Designing an antibody Fv against an archaeal nucleotidyltransferase domain

How can a binder cover greasy side chains when charged groups lie all around them? Burying hydrocarbon is favorable, but taking water away from a charge is costly unless a polar partner replaces it. This problem is posed by a mostly helical site on the target, an archaeal polymerase beta nucleotidyltransferase domain-containing protein. All structures and binding changes here are computed, not measured in the lab.

Target sequence: MAELKKQERSIIKVLENEKDILFAYLFGSYAKGTQDEKSDIDIAVYLIDEKILEKYPLYPSKIAIRIEDVLDKKKVDVRILNGSTLRFRNQVLMHGKLLHSKDEKKRIEFETSSLDQYYDFKPHIDRYDAARRARLGV

Starting Fv: VH: QVQLQQSGPRLVRPSQTLSLTCAISGDSVSELGSYWNWIRQSPSRGLEWLGYTNYFSKWSNDYAVSVKSRITVNPDTSRNQFTLQLNSVTPEDTALYYCARTDFGRYFDYWGQGTLVTVSS VL: QSALTQPASVSGSPGQSITISCTGTSSDVKIRALVSWYQQHPDKAPKVLLYYVIKRPSGVSSRFSGSKSGNTASLTISGLQAEDQADYHCSSFLSSNTYVFGGGTKLTVL

Computed backbone of the complex, before any changes:
């Protein structure tokens, strides 16, 4: 417990120093509290300008390495929220934890817009999932 | 567990400034991601959000359009509290006033006990 | 005038399910999916029941559920109980960081 909070502070410090990251979330097993010793630390980041990825396509990997460097023997996965799928964004919002934000107005608008889009599309998702489960016999 | 304790006068005369205080325990007024709000409730208008202050590396505020010209919400880190100042009040500002915390601007998870403020001469 | 319209009152008998609606007041004022619902007993502060349309904070009964379709969010209370008699408020967060509440709905348990 104290170790997990110390890890979060170290992660937040790295994220604060990254000029190209506007806000970031912890997600996956660590955000849910279901992690084991083999679990990756999953970080989702929203970039100020996703065009940085055209020049530096390995930028997410670079951030993951910088976070790993301040943690002891933990694997970190960094994923980009800009242009991500509605399912992924909804997963991060419903089950994730916000770690850092440099612009709260943009972050709240991102969350609200992502939820708007998800719930506009949700009836289609539910019908598709129900039909798929019926075909598979589950 | 976060608790919010309100204080301030219950009677204010028209044209004066309404000042209320909300003391915080179990959290810091400068806690990352905590928004410190004022909300009021009246029979004619129901619940009405007034504004907040929050800290993300610097202090920021936002206010409802209806009161933006008259309202200030200020933190006080030395006393771990925040205040509402509403200038030039009229009888239409008579309401039950609440302070409340928002977790990262999403929903109001902790509320103060409420302070009924009457504006009349 | 609230930008969100709720029915002024609803009623139900113990064990029944009831639904309270929350609708944007015009085509230009659309309810956003950052929707939360609050229960308020007399002389008490509101208490959050749901946020993100469907998400229950820890300690909130699964009898409370939510949905959103188009410009309307809904709160459903199943297995109605006497202690559910209260006022219920919806809230949405608009662009420009403005929180808006509905006018409130008085639930009477018969």
């Amino acid at each position: 417990m104290a170790e997990l909070k110390k890890q979060e502070r170290s992660i937040i410090k790295v994220l604060e120093n990254e000029k190209d990251i506007l806000f970031a979330y912890l997600f996956g097993s660590y955000a849910k509290g279901t992690q084991d010793e083999k679990s990756d630390i999953d970080i989702a980041v929203y970039l100020i300008d996703e065009k940085i990825l055209e020049k530096y396509p390995l930028y997410p990997s670079k951030i993951a390495i910088r976070i790993e460097d301040v943690l002891d023997k933990k694997k970190v996965d960094v994923r980009i929220l800009n242009g991500s799928t509605l399912r992924f964004r909804n997963q991060v919002l419903m089950h994730g934890k916000l770690l850092h934000s440099k612009d709260e107005k943009k972050r709240i608008e991102f969350e609200t817009s992502s939820l708007d889009q998800y719930y506009d599309f949700k009836p289609h998702i539910d019908r598709y999932d129900a039909a798929r489960r019926a075909r598979l016999g589950v | 567990q976060v608790q919010l304790q309100q204080s301030g006068p219950r009677l204010v005369r028209p044209s004066q400034t309404l000042s209320l205080t909300c003391a915080i325990s179990g959290d810091s007024v400068s806690e990352l991601g905590s928004y410190w709000n004022w909300i009021r409730q009246s029979p004619s208008r129901g619940l009405e959000w007034l504004g907040y202050t929050n800290y993300f590396s610097k202090w920021s505020n936002d206010y409802a359009v209806s009161v933006k010209s008259r309202i200030t919400v200020n933190p006080d880190t030395s006393r771990n509290q925040f205040t509402l100042q509403l200038n030039s009040v009229t009888p239409e500002d008579t309401a039950l006033y609440y302070c409340a915390r928002t977790d990262f601007g999403r929903y109001f998870d902790y509320w103060g006990q409420g302070t009924l403020v009457t504006v009349s001469s | 005038q609230s930008a969100l319209t709720q029915p002024a009152s609803v009623s139900g008998s113990p064990g029944q399910s009831i639904t309270i609606s929350c609708t944007g007041t015009s085509s230009d004022v659309k309810i956003r999916a950052l929707v939360s619902w609050y229960q308020q007993h007399p002389d008490k502060a509101p208490k959050v029941l749901l946020y993100y349309v469907i998400k229950r904070p820890s300690g909130v009964s699964s009898r409370f559920s939510g949905s959103k379709s188009g410009n309307t969010a809904s709160l459903t209370i199943s297995g109605l109980q006497a202690e559910d008699q209260a006022d219920y408020h919806c809230s949405s967060f608009l662009s420009s960081n403005t929180y808006v509440f509905g006018g409130g709905t008085k639930l009477t348990v018969l």

Numbering runs sequentially along each chain, not by an antibody scheme. Binder residues are labelled VH or VL, and unlabelled residues are the target's. Each design is compared with the baseline, the best design so far.

Q: Is binding lost with VH Phe104→Ser?

A: No, a gain is predicted, and this becomes the baseline. In CDR-H3, either residue rests against Leu98 and makes a backbone hydrogen bond with Arg107, so the ring appears dispensable. VL Ala33 also picks up Tyr119, though the contacts do not fully explain the gain.

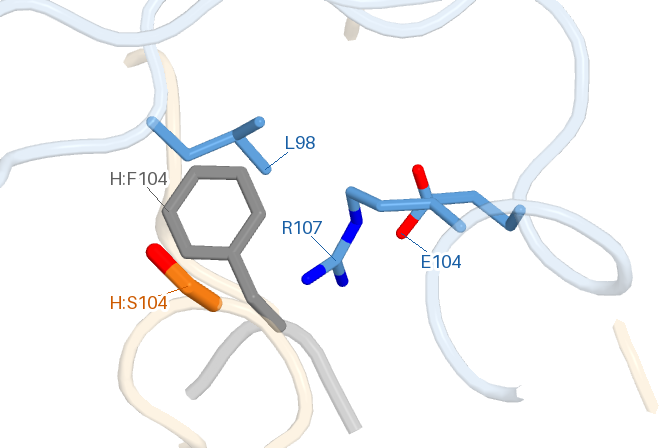
VH Phe104→Ser beside target Leu98, Glu104 and Arg107, with the old side chain gray, the new one orange and target residues blue. In every panel, a dashed line is a polar contact in that particular model; the text counts only contacts that most of the models share.

Q: True or false: VL Tyr52→Asp makes the Fv a weaker binder.

A: True, it is predicted to be far weaker. This CDR-L2 tyrosine lies against Leu93, Met94 and Leu115, hydrogen-bonds to Glu111 and has a backbone hydrogen bond with Tyr119. The variant cannot be placed reliably, but a short acid plausibly suits neither the greasy patch nor the glutamate.

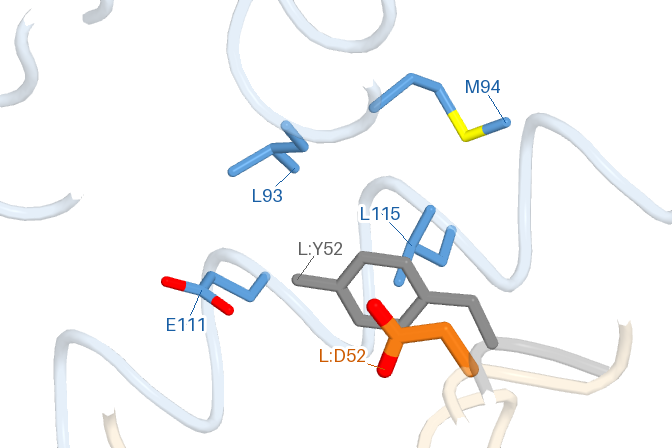
VL Tyr52→Asp with target Leu93, Met94, Glu111 and Leu115.

Q: Does VL Ala33→Arg reduce affinity?

A: Yes, computed affinity decreases. The CDR-L1 alanine nestles against Leu115, Asp116 and Tyr119, with a backbone hydrogen bond to Asp116. Arginine may be too long for this spot, although its modelled position is uncertain.

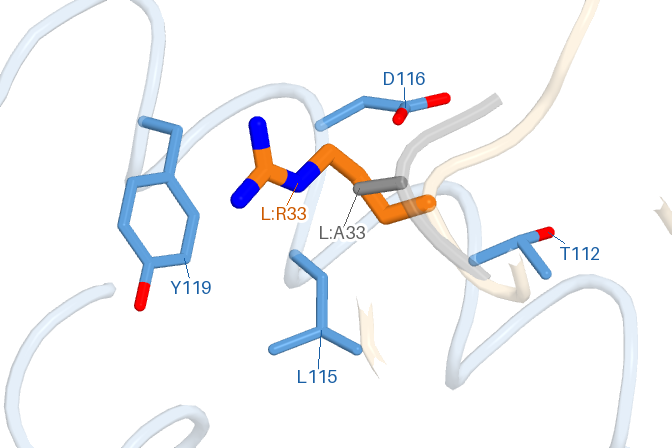
VL Ala33→Arg with target Thr112, Leu115, Asp116 and Tyr119.

Q: Is binding gained or reduced with VH Ser57→Gln?

A: Neither; predicted binding is about the same, and the baseline stays. Both side chains only graze Glu16 and His100 from CDR-H2. VH Phe56 loses His100 and VH Ser104 loses Leu98, at little apparent cost.

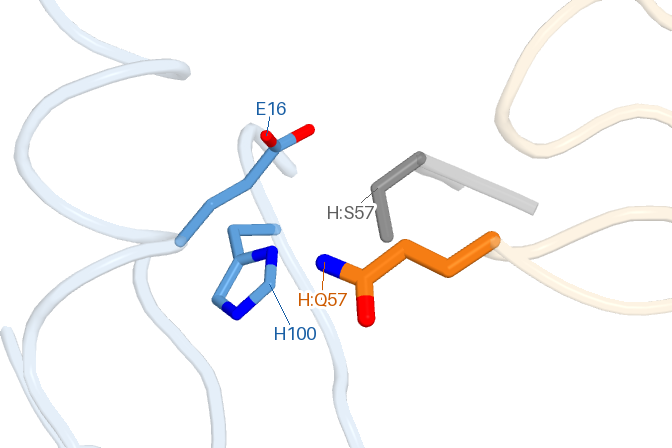
VH Ser57→Gln with target Glu16 and His100.

Q: Could you say whether VL Ala33→Tyr is likely to hurt the interaction?

A: Yes, it is expected to hurt badly. No dependable structure emerges to show what becomes of alanine's contacts with Leu115, Asp116 and Tyr119. Since a neutral ring and a charged arginine both fare poorly, bulk is the likely problem.

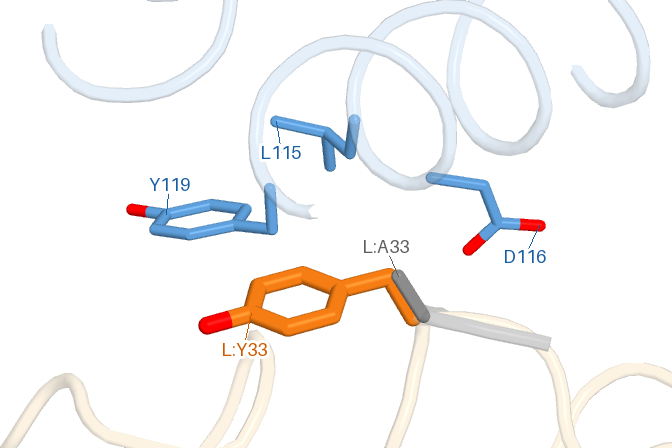
VL Ala33→Tyr with target Leu115, Asp116 and Tyr119.

Q: Is binding lost with VH Leu32→Tyr/VL Phe93→Met?

A: No, modelled binding improves, and both swaps enter the baseline. The CDR-H1 tyrosine keeps leucine's contact with Ile12 and also reaches His100. In CDR-L3, methionine meets Ile108 as phenylalanine does. Tyrosine's reach may help, but neither swap can be credited alone.

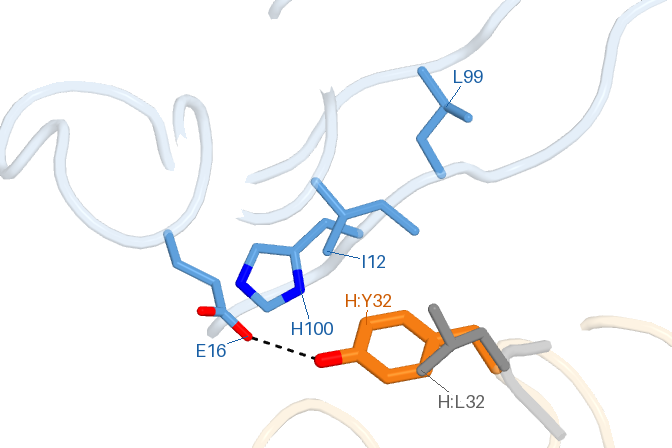
VH Leu32→Tyr with target Ile12, Glu16, Leu99 and His100.

Q: True or false: VL Asn97→Gly weakens the binder.

A: False; predicted binding barely shifts, and the swap is not kept. The CDR-L3 asparagine leans on Lys105, whereas glycine has no lasting contact, suggesting that this interaction contributes little.

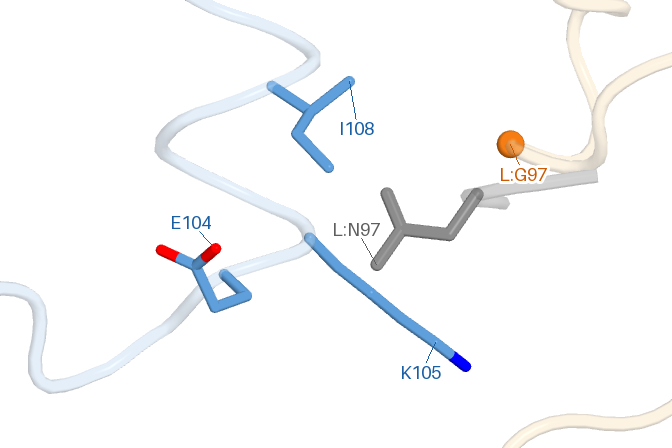
VL Asn97→Gly with target Glu104, Lys105 and Ile108.

Q: Does VH Ser57→Asp/VL Tyr52→Glu lower affinity?

A: Yes, predicted affinity falls. Aspartate gives up serine's faint contacts with Glu16 and His100. Glutamate retains Leu115 and the backbone bond with Tyr119, but loses Leu93 and Met94 and puts a negative charge beside Glu111 in place of a hydrogen bond. VH Phe56 also parts from His100, and VH Ser104 from Leu98. Repulsion and lost packing are plausible causes, though the two swaps' effects cannot be separated.

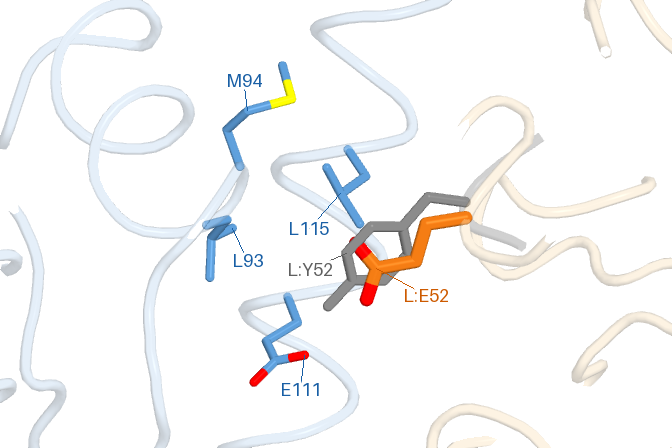
VL Tyr52→Glu with target Leu93, Met94, Glu111 and Leu115.

Q: Is binding gained or reduced with VL Arg32→Gln?

A: Neither; it is computed to be roughly unchanged, and arginine stays. In CDR-L1, arginine forms salt bridges with Glu109 and Asp116, hydrogen-bonds to Ser113 and touches Thr112. Glutamine keeps only Thr112. A new salt bridge from VL Lys68 to Asp116 may compensate.

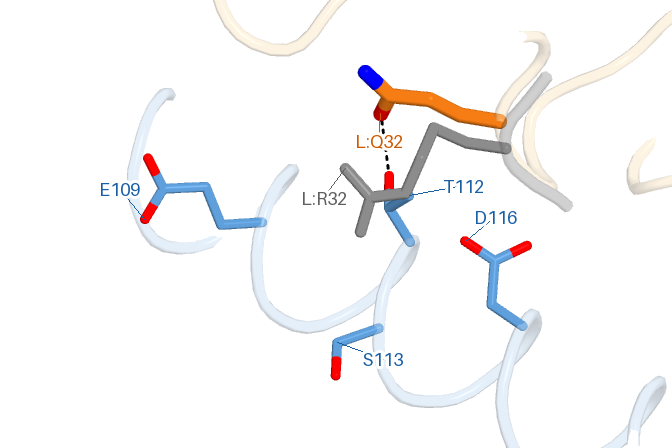
VL Arg32→Gln with target Glu109, Thr112, Ser113 and Asp116.

Q: Would you expect VL Ala33→Lys/VL Tyr52→Ser to hurt the interaction?

A: Yes, the predicted harm is large. Alanine's fit against Asp116 and tyrosine's cover of Leu93, Met94 and Leu115 give way to an arrangement too uncertain to read. Crowding at one position and lost packing at the other would fit earlier designs, but either could dominate.

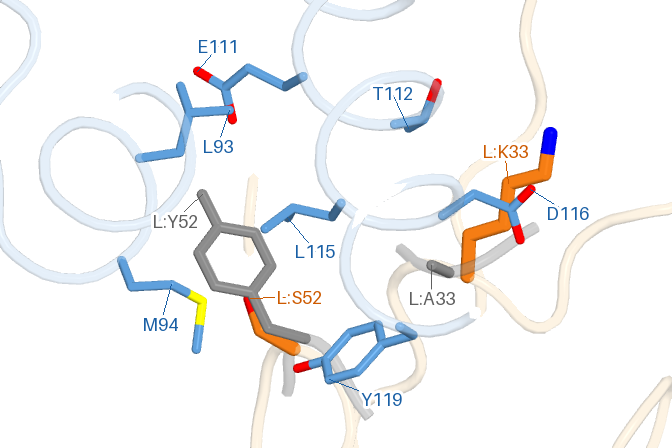
VL Ala33→Lys/VL Tyr52→Ser with target Leu93, Met94, Glu111, Leu115, Asp116 and Tyr119.

Q: Is binding lost with VH Phe56→Tyr?

A: Yes, modelled binding declines. The CDR-H2 phenylalanine spans Leu98, His100 and Glu104, while tyrosine touches only Glu104. The added hydroxyl may displace the ring, and a new hydrogen bond from VH Tyr32 to His100 apparently cannot make up for it.

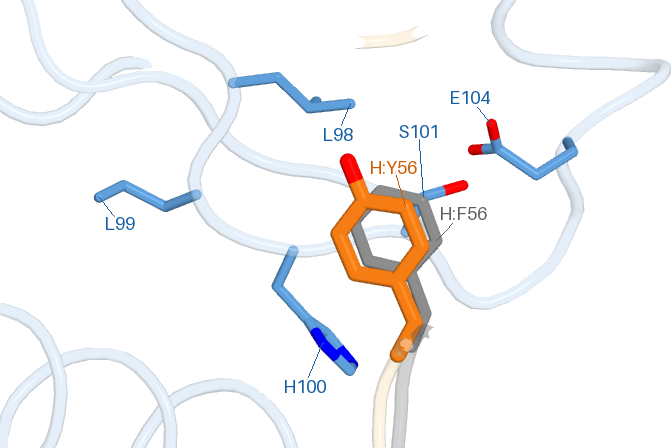
VH Phe56→Tyr with target Leu98, His100, Ser101 and Glu104.

Q: True or false: VH Asn54→Tyr makes a weaker binder.

A: False, it is predicted to be stronger and becomes the baseline. Asparagine scarcely reaches Glu104 from CDR-H2, whereas tyrosine settles against it, probably covering the glutamate's hydrocarbon stem. The gain comes even though VL Arg32 loses its hydrogen bond to Ser113.

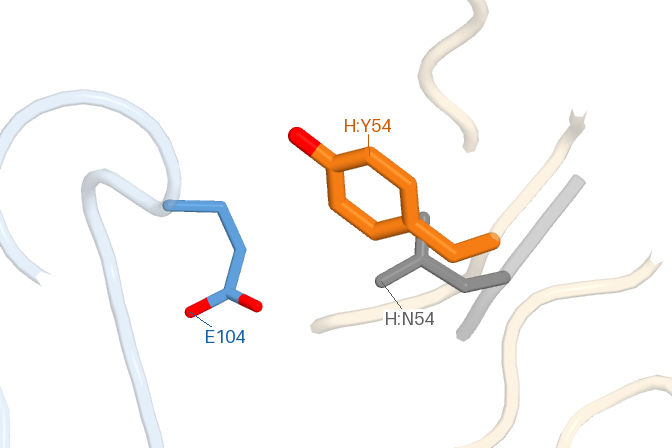
VH Asn54→Tyr with target Glu104.

Q: Does VH Ser104→Lys/VL Arg32→His reduce affinity?

A: Yes, computed affinity drops sharply. Lysine still touches Leu98 and hydrogen-bonds to its backbone, but serine's backbone bond with Arg107 is gone. Histidine keeps Thr112 without arginine's salt bridges to Glu109 and Asp116. Because glutamine is tolerated in place of that arginine, a positive lysine near Arg107 is a reasonable suspect, but neither swap is tested alone.

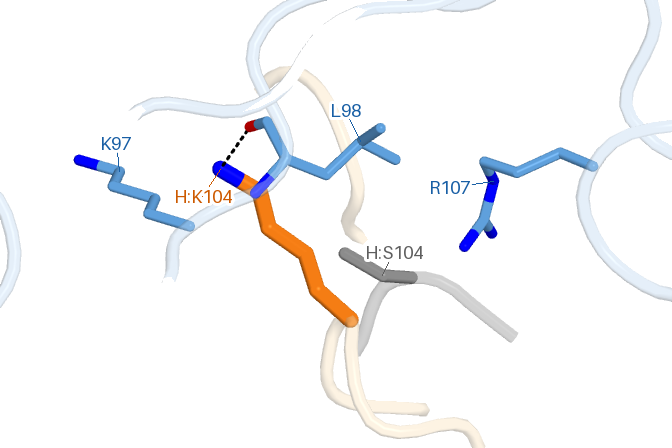
VH Ser104→Lys with target Lys97, Leu98 and Arg107.

Q: Is binding gained or reduced with VH Ser57→Tyr?

A: Reduced, by prediction. In the current baseline, serine hydrogen-bonds to Glu16. Tyrosine trades that bond for contact with Lys102, seemingly a poor exchange.

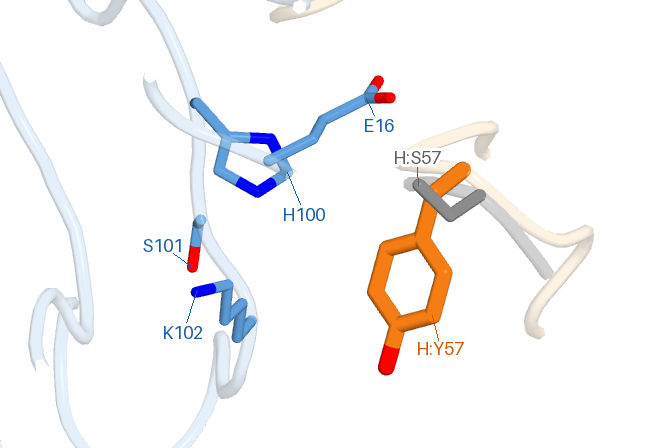
VH Ser57→Tyr with target Glu16, His100, Ser101 and Lys102.

The best design overall carries VH Leu32→Tyr/VH Asn54→Tyr/VH Phe104→Ser/VL Phe93→Met. It is predicted to bind far better than the start, with moderate confidence in the modelled interface.

Final Fv: VH: QVQLQQSGPRLVRPSQTLSLTCAISGDSVSEYGSYWNWIRQSPSRGLEWLGYTYYFSKWSNDYAVSVKSRITVNPDTSRNQFTLQLNSVTPEDTALYYCARTDSGRYFDYWGQGTLVTVSS VL: QSALTQPASVSGSPGQSITISCTGTSSDVKIRALVSWYQQHPDKAPKVLLYYVIKRPSGVSSRFSGSKSGNTASLTISGLQAEDQADYHCSSMLSSNTYVFGGGTKLTVL

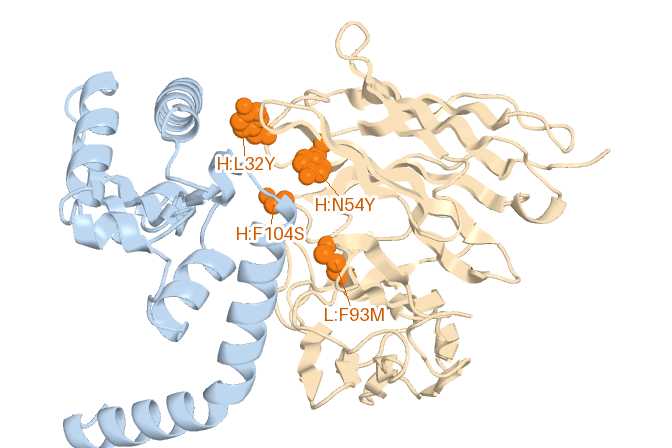
The final complex, with the target pale blue, the binder pale orange and side chains that differ from the start as orange spheres.

On VL, the predictions favor an aromatic ring and a small side chain working together. VL Tyr52 covers Leu93, Met94 and Leu115 while offering Glu111 a hydrogen bond, and VL Ala33 fits close against the helix at Asp116. The salt bridges of VL Arg32 and the contact of VL Asn97 appear less essential.

On VH, they favor tyrosine at 54 against target Glu104, phenylalanine at 56 across Leu98 and His100, and little serines at 57 and 104, hydrogen-bonded to Glu16 and, through the backbone, Arg107. VH Tyr32 and VL Met93 are favored as a pair, covering Ile12, His100 and Ile108.

The predictions argue against bulk at VL 33, acids at VL 52, tyrosine at VH 56 or 57, and VH Lys104 combined with VL His32.